# Designing a minibinder against PyrR

The target is the bifunctional pyr operon transcriptional regulator/uracil phosphoribosyltransferase PyrR from a Verrucomicrobiota bacterium.

Target sequence: MDEHTTPPTPDEIEAAIGNLVEDIANRHNQTESLAIIGIANGGIALAQSLRKRIGEKLGCKIPTGSVDIAFHRDDIARNPIPKISSPTDIPVEVDGADIILVDDVIYTGRSVRAAINELFDIGRPNRIELAVLYDRGGRKLPMRPDYCAFVRKHTDDHQVEITLDPENPQNHAITVS

Starting binder, 63 residues: GLSEPVRKMIAFLGLVIRHYYTSKEVFKKYAEYREAAETARDRAILYLLLKEAIKVVRAKEAQ

Folding the sequences together gives this model.
Amino acid sequence: MDEHTTPPTPDEIEAAIGNLVEDIANRHNQTESLAIIGIANGGIALAQSLRKRIGEKLGCKIPTGSVDIAFHRDDIARNPIPKISSPTDIPVEVDGADIILVDDVIYTGRSVRAAINELFDIGRPNRIELAVLYDRGGRKLPMRPDYCAFVRKHTDDHQVEITLDPENPQNHAITVS
Amino acid sequence: GLSEPVRKMIAFLGLVIRHYYTSKEVFKKYAEYREAAETARDRAILYLLLKEAIKVVRAKEAQ
């Protein structure tokens, strides 16, 4: 049997999200301009959970938005890609802000690079940090998350899929296939 | 037919081209029109217009 077939449980996922909230809130408790941007589509649910819960801990509303990286993917070429996409929507003043980019999984780093590009197209942030739930390894770029819940290396022939349900945490799932 | 928020942002881009605006002023108008937008398509168009407006601001700053 494969020793790596025990994915995190819904309770472990929820606890891990709580740890991300604590870590970010602790590091940014004196940050004047903090915003949280989800990388679509996988990062949106996590970004919303983090934004709400960090805001509660810091006693403020944290601006949020999303980045669609569909036009920057290199895998579109010959494959059909009928994907529902969350168009880029950044109602956040990026100039001088500390930005937490949020994705569910980091793999090659290409999505992160594209998201950074989009942010610099509209402003000059003070700092960009990366928060992910799952680092599956397989980087093709020199990037790593600043906040990471799970680190599990997989070969390129595996797919990691994350489902987050903020309203019903027992539906959280991480699937490796 | 362009929606009203999109038409307003296009008109504002014209002002950014002809006059001096800061990145903060441009972003404030984008946020205002984005709030008024009713569809994801309009919000996507507004974002592209924001990018164009910021390019103009930066080009003028570089002169």

All structures here are computed predictions, and every outcome is judged from the modelled interface rather than measured.

## 1. Y to H at position 47

The mutant with Y to H at position 47 looks like a large predicted improvement over the starting design. On the binder's third helix, Y47 rests against target T88, I90 and I122 and hydrogen bonds to target E118. Histidine keeps the packing, though not the hydrogen bond in this model.

Elsewhere, binder R43 gains a salt bridge to target D89, and binder R58 loses a hydrogen bond to the backbone of target D121. The smaller ring may let the helix settle more comfortably against the target's loop. This design becomes the incumbent, the best so far and the basis for the next step.

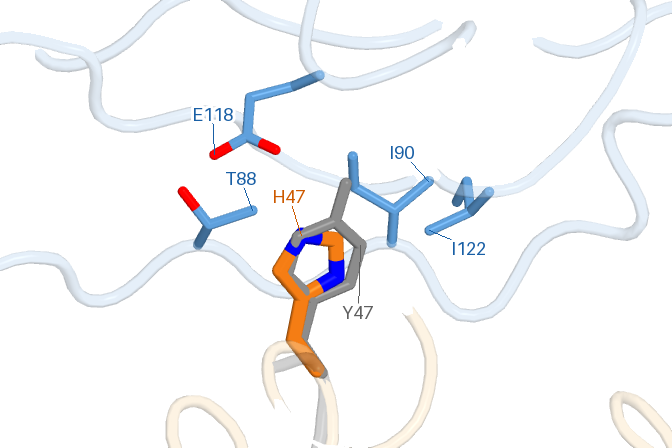
Y to H at position 47, with the old binder laid onto the new pose, the old side chain gray, the new one orange, and target T88, I90, E118 and I122 blue. Here and below, any dashes link polar atoms that lie close in one sampled model; some don't hold up in repeat predictions, and the text doesn't count them.

## 2. K to R at position 24 and L to R at position 50

With K to R at position 24 and L to R at position 50, predicted affinity falls sharply. In the incumbent, K24 on the second helix forms a salt bridge with target E93, and L50 on the third touches target I122. The variant cannot be placed reliably on the target, so no new contacts explain the loss, and neither mutation can take the blame alone. The pair is dropped.

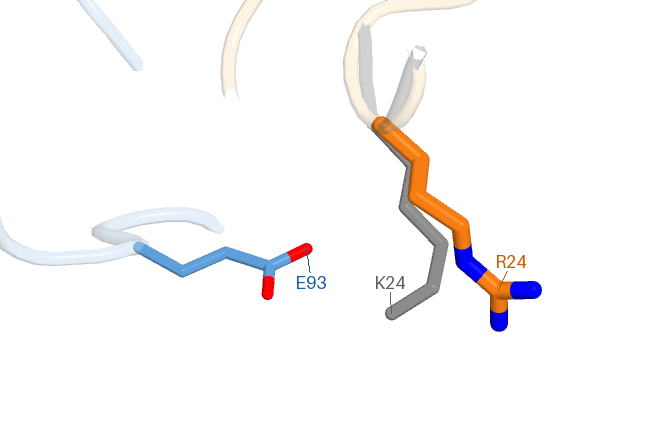
K to R at position 24 near target E93, with the variant laid onto the earlier design's pose.

## 3. R to H at position 34

Modelled in complex with the target, the variant with R to H at position 34 is seemingly a stronger binder. R34, on the binder's second helix, makes a salt bridge to target D89 and leans on target P91. Histidine hydrogen bonds to D89 instead and lies against it as well as P91. A compact polar ring may suit this loop better than a long, flexible charged chain. H34 joins H47 in the incumbent.

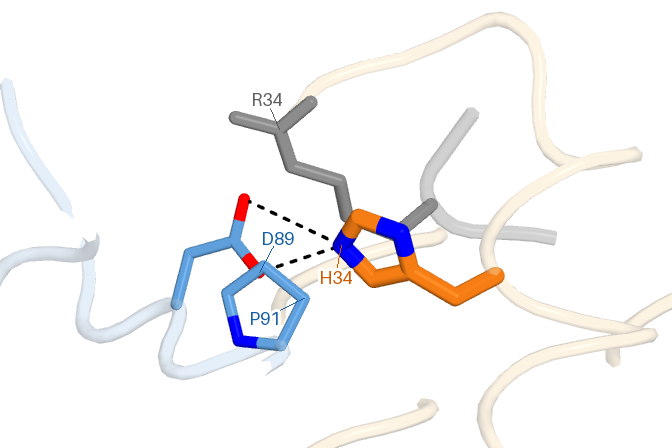
R to H at position 34, beside target D89 and P91.

## 4. F to A at position 27

For F to A at position 27, the computed verdict is much weaker binding than the incumbent's. F27, on the binder's second helix, spreads its ring over target P91, V92 and E93. With alanine, no dependable bound arrangement emerges. A methyl group presumably covers too little of this loop, and F27 stays.

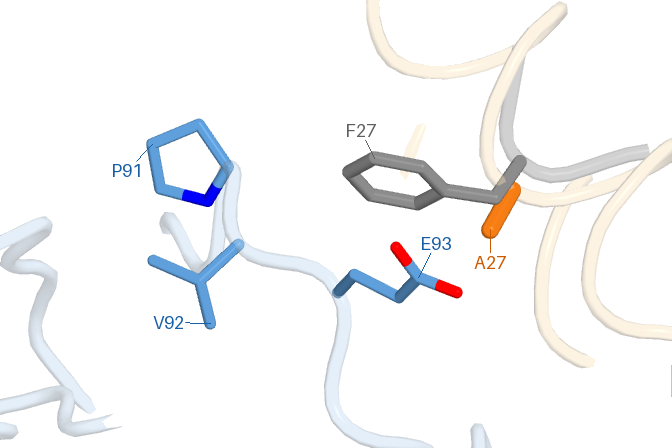
F to A at position 27, with target P91, V92 and E93.

## 5. F to W at position 27

Frankly, the mutant with F to W at position 27 looks like a long way backward in the prediction. Tryptophan still meets target V92 and E93 but leaves P91. Binder Y30, H34 and H47 also lose their packing against target P91, D89 and I90, respectively.

Binder Y30 gains a hydrogen bond to the backbone of target I90, and binder K51 reaches target I122, without making up the difference. The larger ring seems to unsettle its neighbours, so the incumbent keeps phenylalanine.

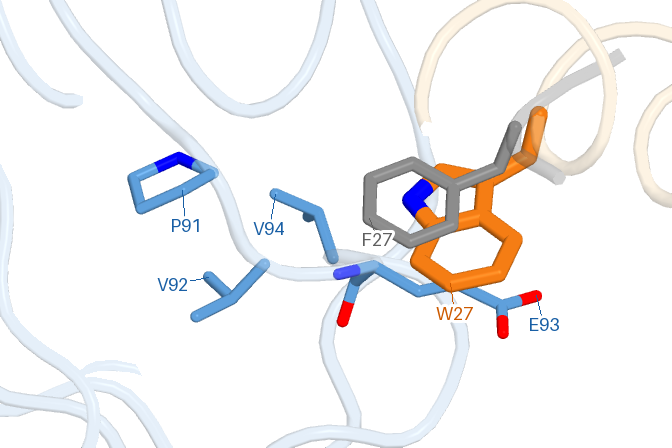
F to W at position 27, with target P91, V92, E93 and V94.

## 6. R to K at position 58

Given R to K at position 58, affinity for the target is expected to decrease. R58, on the binder's third helix, hydrogen bonds to the backbone of target F120 and G123, despite the nearby positive charge of target R124. Lysine escapes that like-charge approach but holds only F120. Arginine's broad guanidinium group can probably span backbone carbonyls that lysine's amine cannot. R58 is retained.

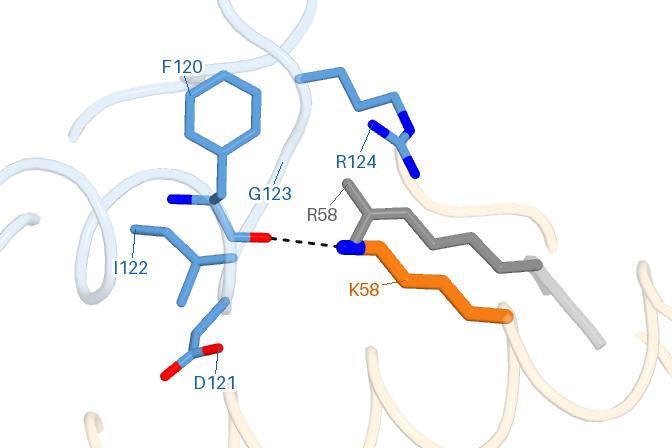
R to K at position 58, alongside target F120 through R124.

## 7. R to S at position 58

The variant with R to S at position 58 appears, as modelled, to be a far weaker binder. Arginine's bonds to the backbone of target F120 and G123 disappear, and serine, apparently too short, makes no lasting contact. A new hydrogen bond from binder S23 to target D95 does not rescue the design, and the incumbent stands.

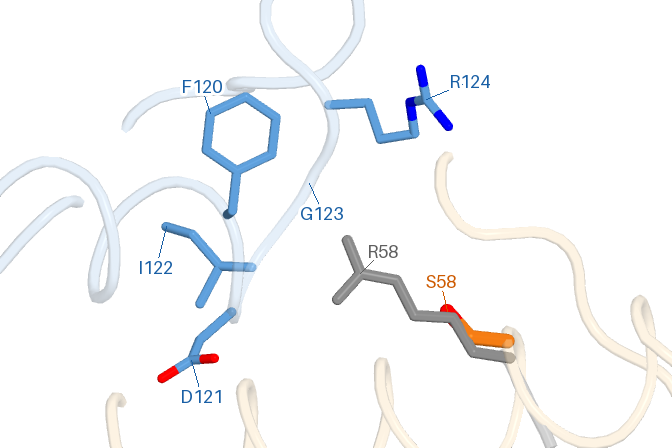
R to S at position 58, alongside target F120 through R124.

## 8. Y to F at position 30

The prediction for Y to F at position 30 is greatly weakened binding. In the incumbent, Y30 on the second helix sits against target P91, whereas phenylalanine only grazes target I90 and P91. Binder H34 and R43 lose their packing against target D89, and binder A44 parts from target P87.

Only a hydroxyl has been removed, and it shows no hydrogen bond to the target in this incumbent, so the contacts do not fully explain so wide a loosening. Tyrosine stays.

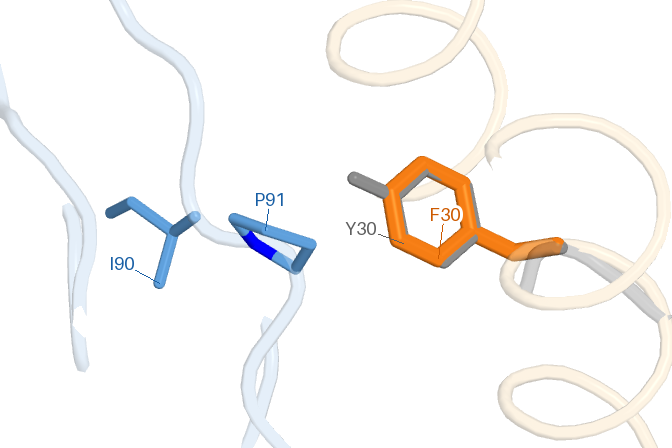
Y to F at position 30 near target I90 and P91, with the old binder laid onto the new pose.

## 9. A to P at position 40 and L to R at position 50

The mutant with A to P at position 40 and L to R at position 50 looks like a predicted improvement. Both positions lie on the binder's third helix, and residue 40 has no persistent target contact before or after. R50 keeps leucine's contact with target I122 and adds hydrogen bonds to the backbone of target I90 and V92.

Binder Y30 now touches target I90 and hydrogen bonds to its backbone, and binder H47 rests against target E118, while binder K24 loses its salt bridge to target E93. Arginine plausibly suits the site by offering a hydrocarbon stem to I122 and a polar tip to the loop, but this step cannot divide the credit. Both mutations enter the incumbent.

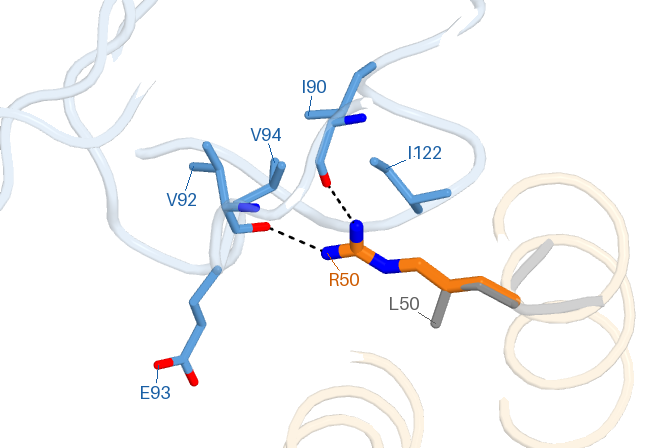
L to R at position 50, with target I90, V92, E93, V94 and I122.

## 10. F to S at position 27 and A to K at position 44

With F to S at position 27 and A to K at position 44, computed affinity drops steeply. Binder F27 covers target P91, V92 and E93 in the incumbent, and binder A44 fits against target P87. The variant finds no trustworthy placement. Losing the ring, crowding a lysine into alanine's space, or both could be responsible. Neither mutation is kept.

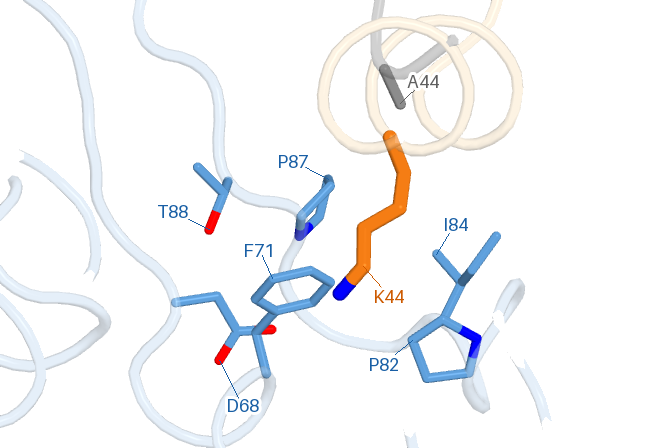
A to K at position 44, among target D68, F71, P82, I84, P87 and T88.

## 11. K to E at position 51

In the modelled complex, K to E at position 51 gives a seemingly much weaker binder. K51, on the binder's third helix, forms salt bridges with target E118 and D121 and also touches target I122. Glutamate still contacts D121 but puts negative charge beside these acids, probably turning attraction into repulsion. Binder Y30 and H47 also lose packing against target I90 and E118, respectively. Lysine remains.

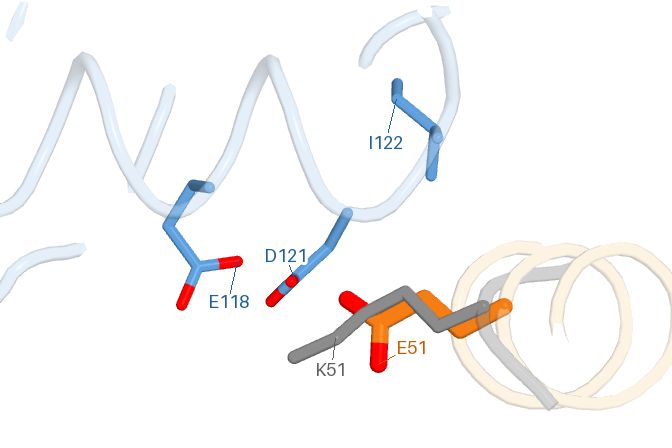
K to E at position 51, with target E118, D121 and I122.

## 12. R to Y at position 58

For R to Y at position 58, the computed call is weaker binding than the incumbent's. Tyrosine lies against target G123 and R124 and hydrogen bonds to target D95, giving up arginine's bonds to the backbone of target F120 and G123. The new contacts appear to be only a partial substitute, so R58 stays.

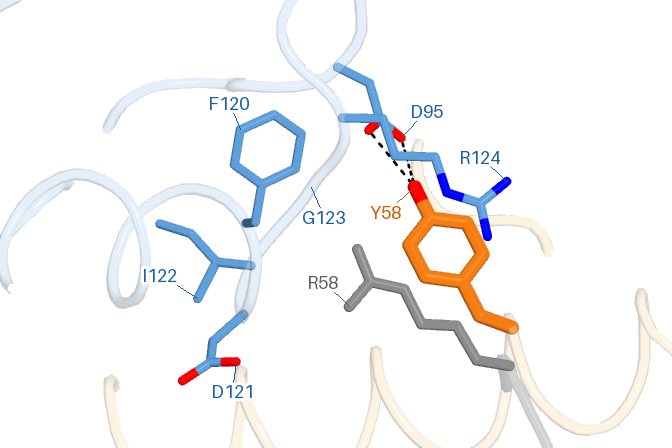
R to Y at position 58, with target D95 and F120 through R124.

## 13. R to L at position 50

The mutant with R to L at position 50 looks like a move backward in the prediction. Leucine still touches target I122, but its side chain cannot hydrogen bond to the backbone of target I90 and V92. Binder Y30 lets go of target I90 and binder K51 of target I122, although binder K24 regains its salt bridge to target E93.

Because P40 remains in the binder, this reversal isolates R50 and shows that it contributes to the predicted binding. It also casts suspicion on position 24 in step 2, though the surrounding sequence differs there. The incumbent keeps R50.

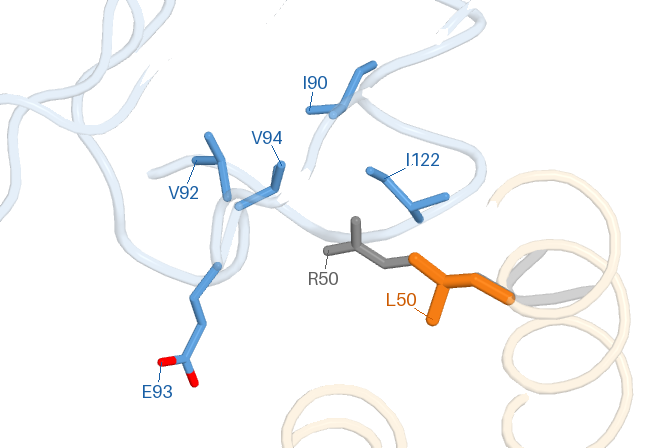
R to L at position 50, with target I90, V92, E93, V94 and I122.

## 14. H to T at position 34

Given H to T at position 34, affinity is expected to decrease greatly. Histidine hydrogen bonds to target D89 and nestles against it and target P91, whereas threonine merely brushes them. Binder P40 picks up contact with target P87, and binder H47 loses packing against target E118. Threonine probably lacks the reach, and its branched side chain is also less at home in a helix. H34 is retained.

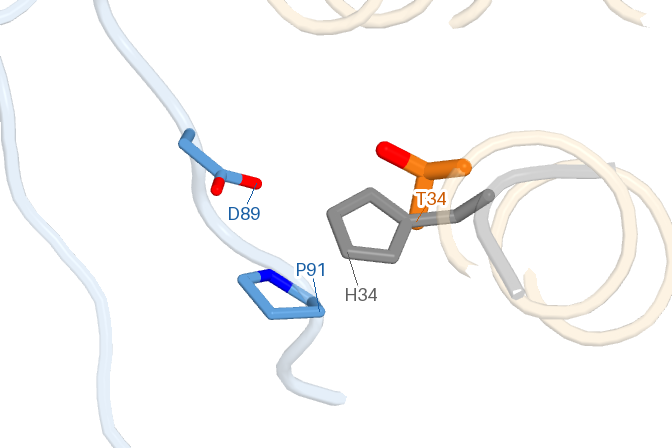
H to T at position 34, beside target D89 and P91.

## 15. R to F at position 50 and K to R at position 51

Modelled with the target, the variant with R to F at position 50 and K to R at position 51 seems a far weaker binder. Binder F50 touches target I122 but forfeits the backbone bonds to target I90 and V92. Binder R51 preserves the salt bridges to target E118 and D121, though it no longer packs against E118.

Binder Y30 loses its hold on target I90, and binder H47 loses a hydrogen bond that it makes to target E118 in this incumbent. The salt bridge from binder K24 to target E93 returns. Removing R50 likely accounts for some of the loss, but neither mutation is isolated, and both are discarded.

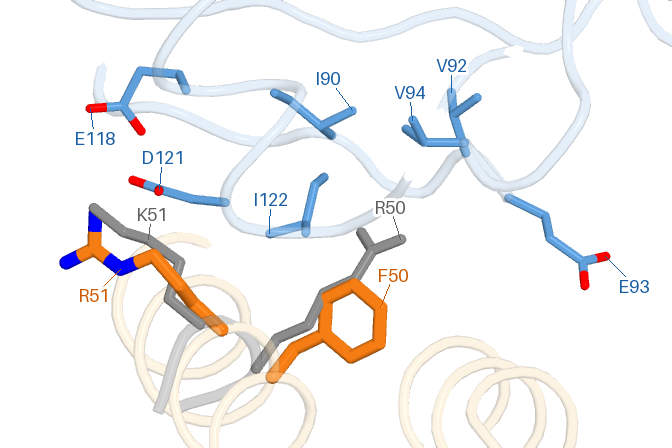
R to F at position 50 and K to R at position 51, with target I90, V92, E93, V94, E118, D121 and I122.

## 16. R to Y at position 50

The prediction for R to Y at position 50 is weakened binding relative to the incumbent. Tyrosine keeps contact with target I122, but its hydroxyl does not replace arginine's bonds to the backbone of target I90 and V92. Binder Y30 again releases target I90, and binder H47 loses packing against target E118.

Gains from binder K24 to target E93 and from binder R58 to the backbone of target D121 fall short. Packing alone appears to meet only part of this position's needs, and R50 stays.

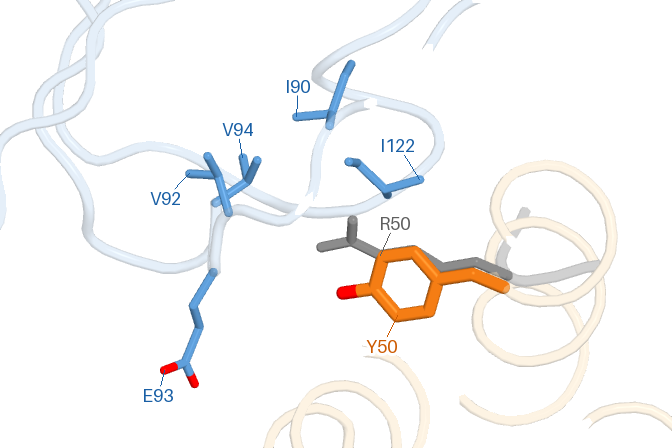
R to Y at position 50, with target I90, V92, E93, V94 and I122.

## 17. Y to S at position 30

Honestly, the mutant with Y to S at position 30 looks like a large predicted setback. Tyrosine now covers target I90 and P91 and hydrogen bonds to the I90 backbone. Serine holds no stable contact, and a new touch between binder P40 and target P87 does not compensate. Taken with step 8, this suggests that the position needs ring and hydroxyl together. The incumbent is unchanged.

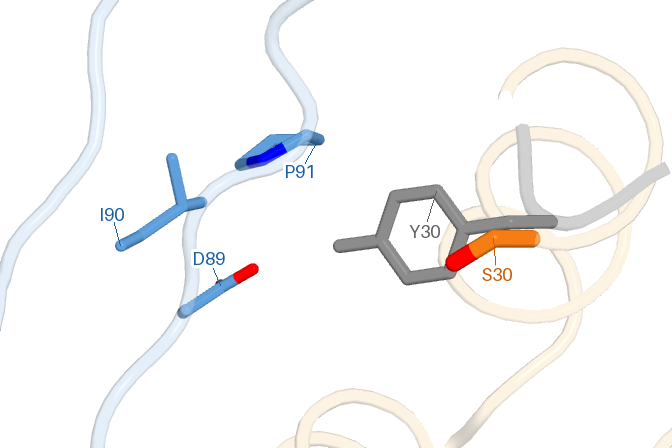
Y to S at position 30, with target D89, I90 and P91.

## 18. F to S at position 27

With F to S at position 27, predicted affinity falls a long way. Where phenylalanine spans target P91, V92 and E93, serine scarcely reaches E93. Binder Y30 and K51 also lose packing against target I90 and I122, respectively, so the ring seems to support the wider interface. This mutation is damaging enough alone that step 10 says little about lysine at binder position 44. F27 stays.

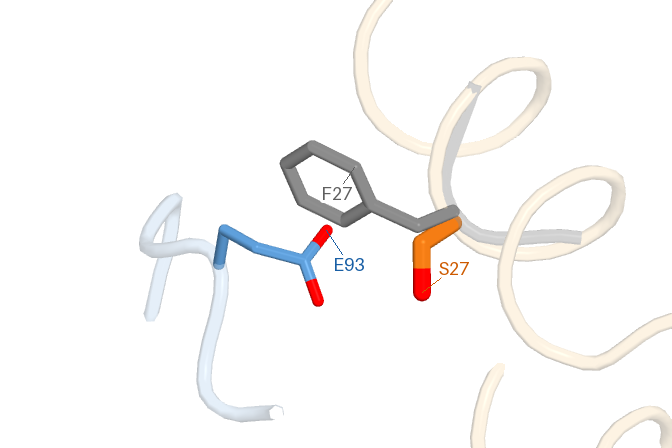
F to S at position 27 near target E93, with the old binder laid onto the new pose.

## The final design and what the target wants

The best design overall is the incumbent from step 9. It carries R to H at position 34, A to P at position 40, Y to H at position 47 and L to R at position 50. Its interface is modelled with confidence, and it is predicted to bind far better than the starting design.

Final sequence: GLSEPVRKMIAFLGLVIRHYYTSKEVFKKYAEYHEAAETPRDRAILHLLRKEAIKVVRAKEAQ

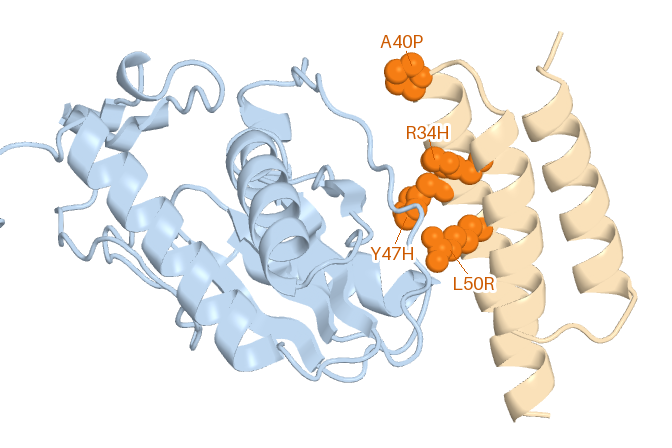
The whole final complex, with the target pale blue, the binder pale orange and the side chains that differ from the start as orange spheres.

The predictions favor a binder whose second helix lays well-fitted rings along the target loop from D89 to E93. Binder position 27 does best with phenylalanine, as alanine and serine seem too small and tryptophan too large. Position 30 favors tyrosine over phenylalanine or serine, and position 34 favors histidine over arginine or threonine.

On the binder's third helix, the predictions favor a compact histidine at 47 and a positive lysine at 51, facing target E118 and D121. Arginine is preferred at 50 and 58, probably because it bridges exposed target backbone, at I90 and V92 for the former and F120 and G123 for the latter. Binder R43, A44 and I54 touch target D89, P87 and I122, respectively, but their separate worth is untested, and binder P40 has no established role.

The models argue against shrinking these anchoring residues to stubs, enlarging the ring at binder position 27, placing an acid opposite the target's acidic helix, or trading arginine's backbone hydrogen bonds for hydrophobic or aromatic bulk.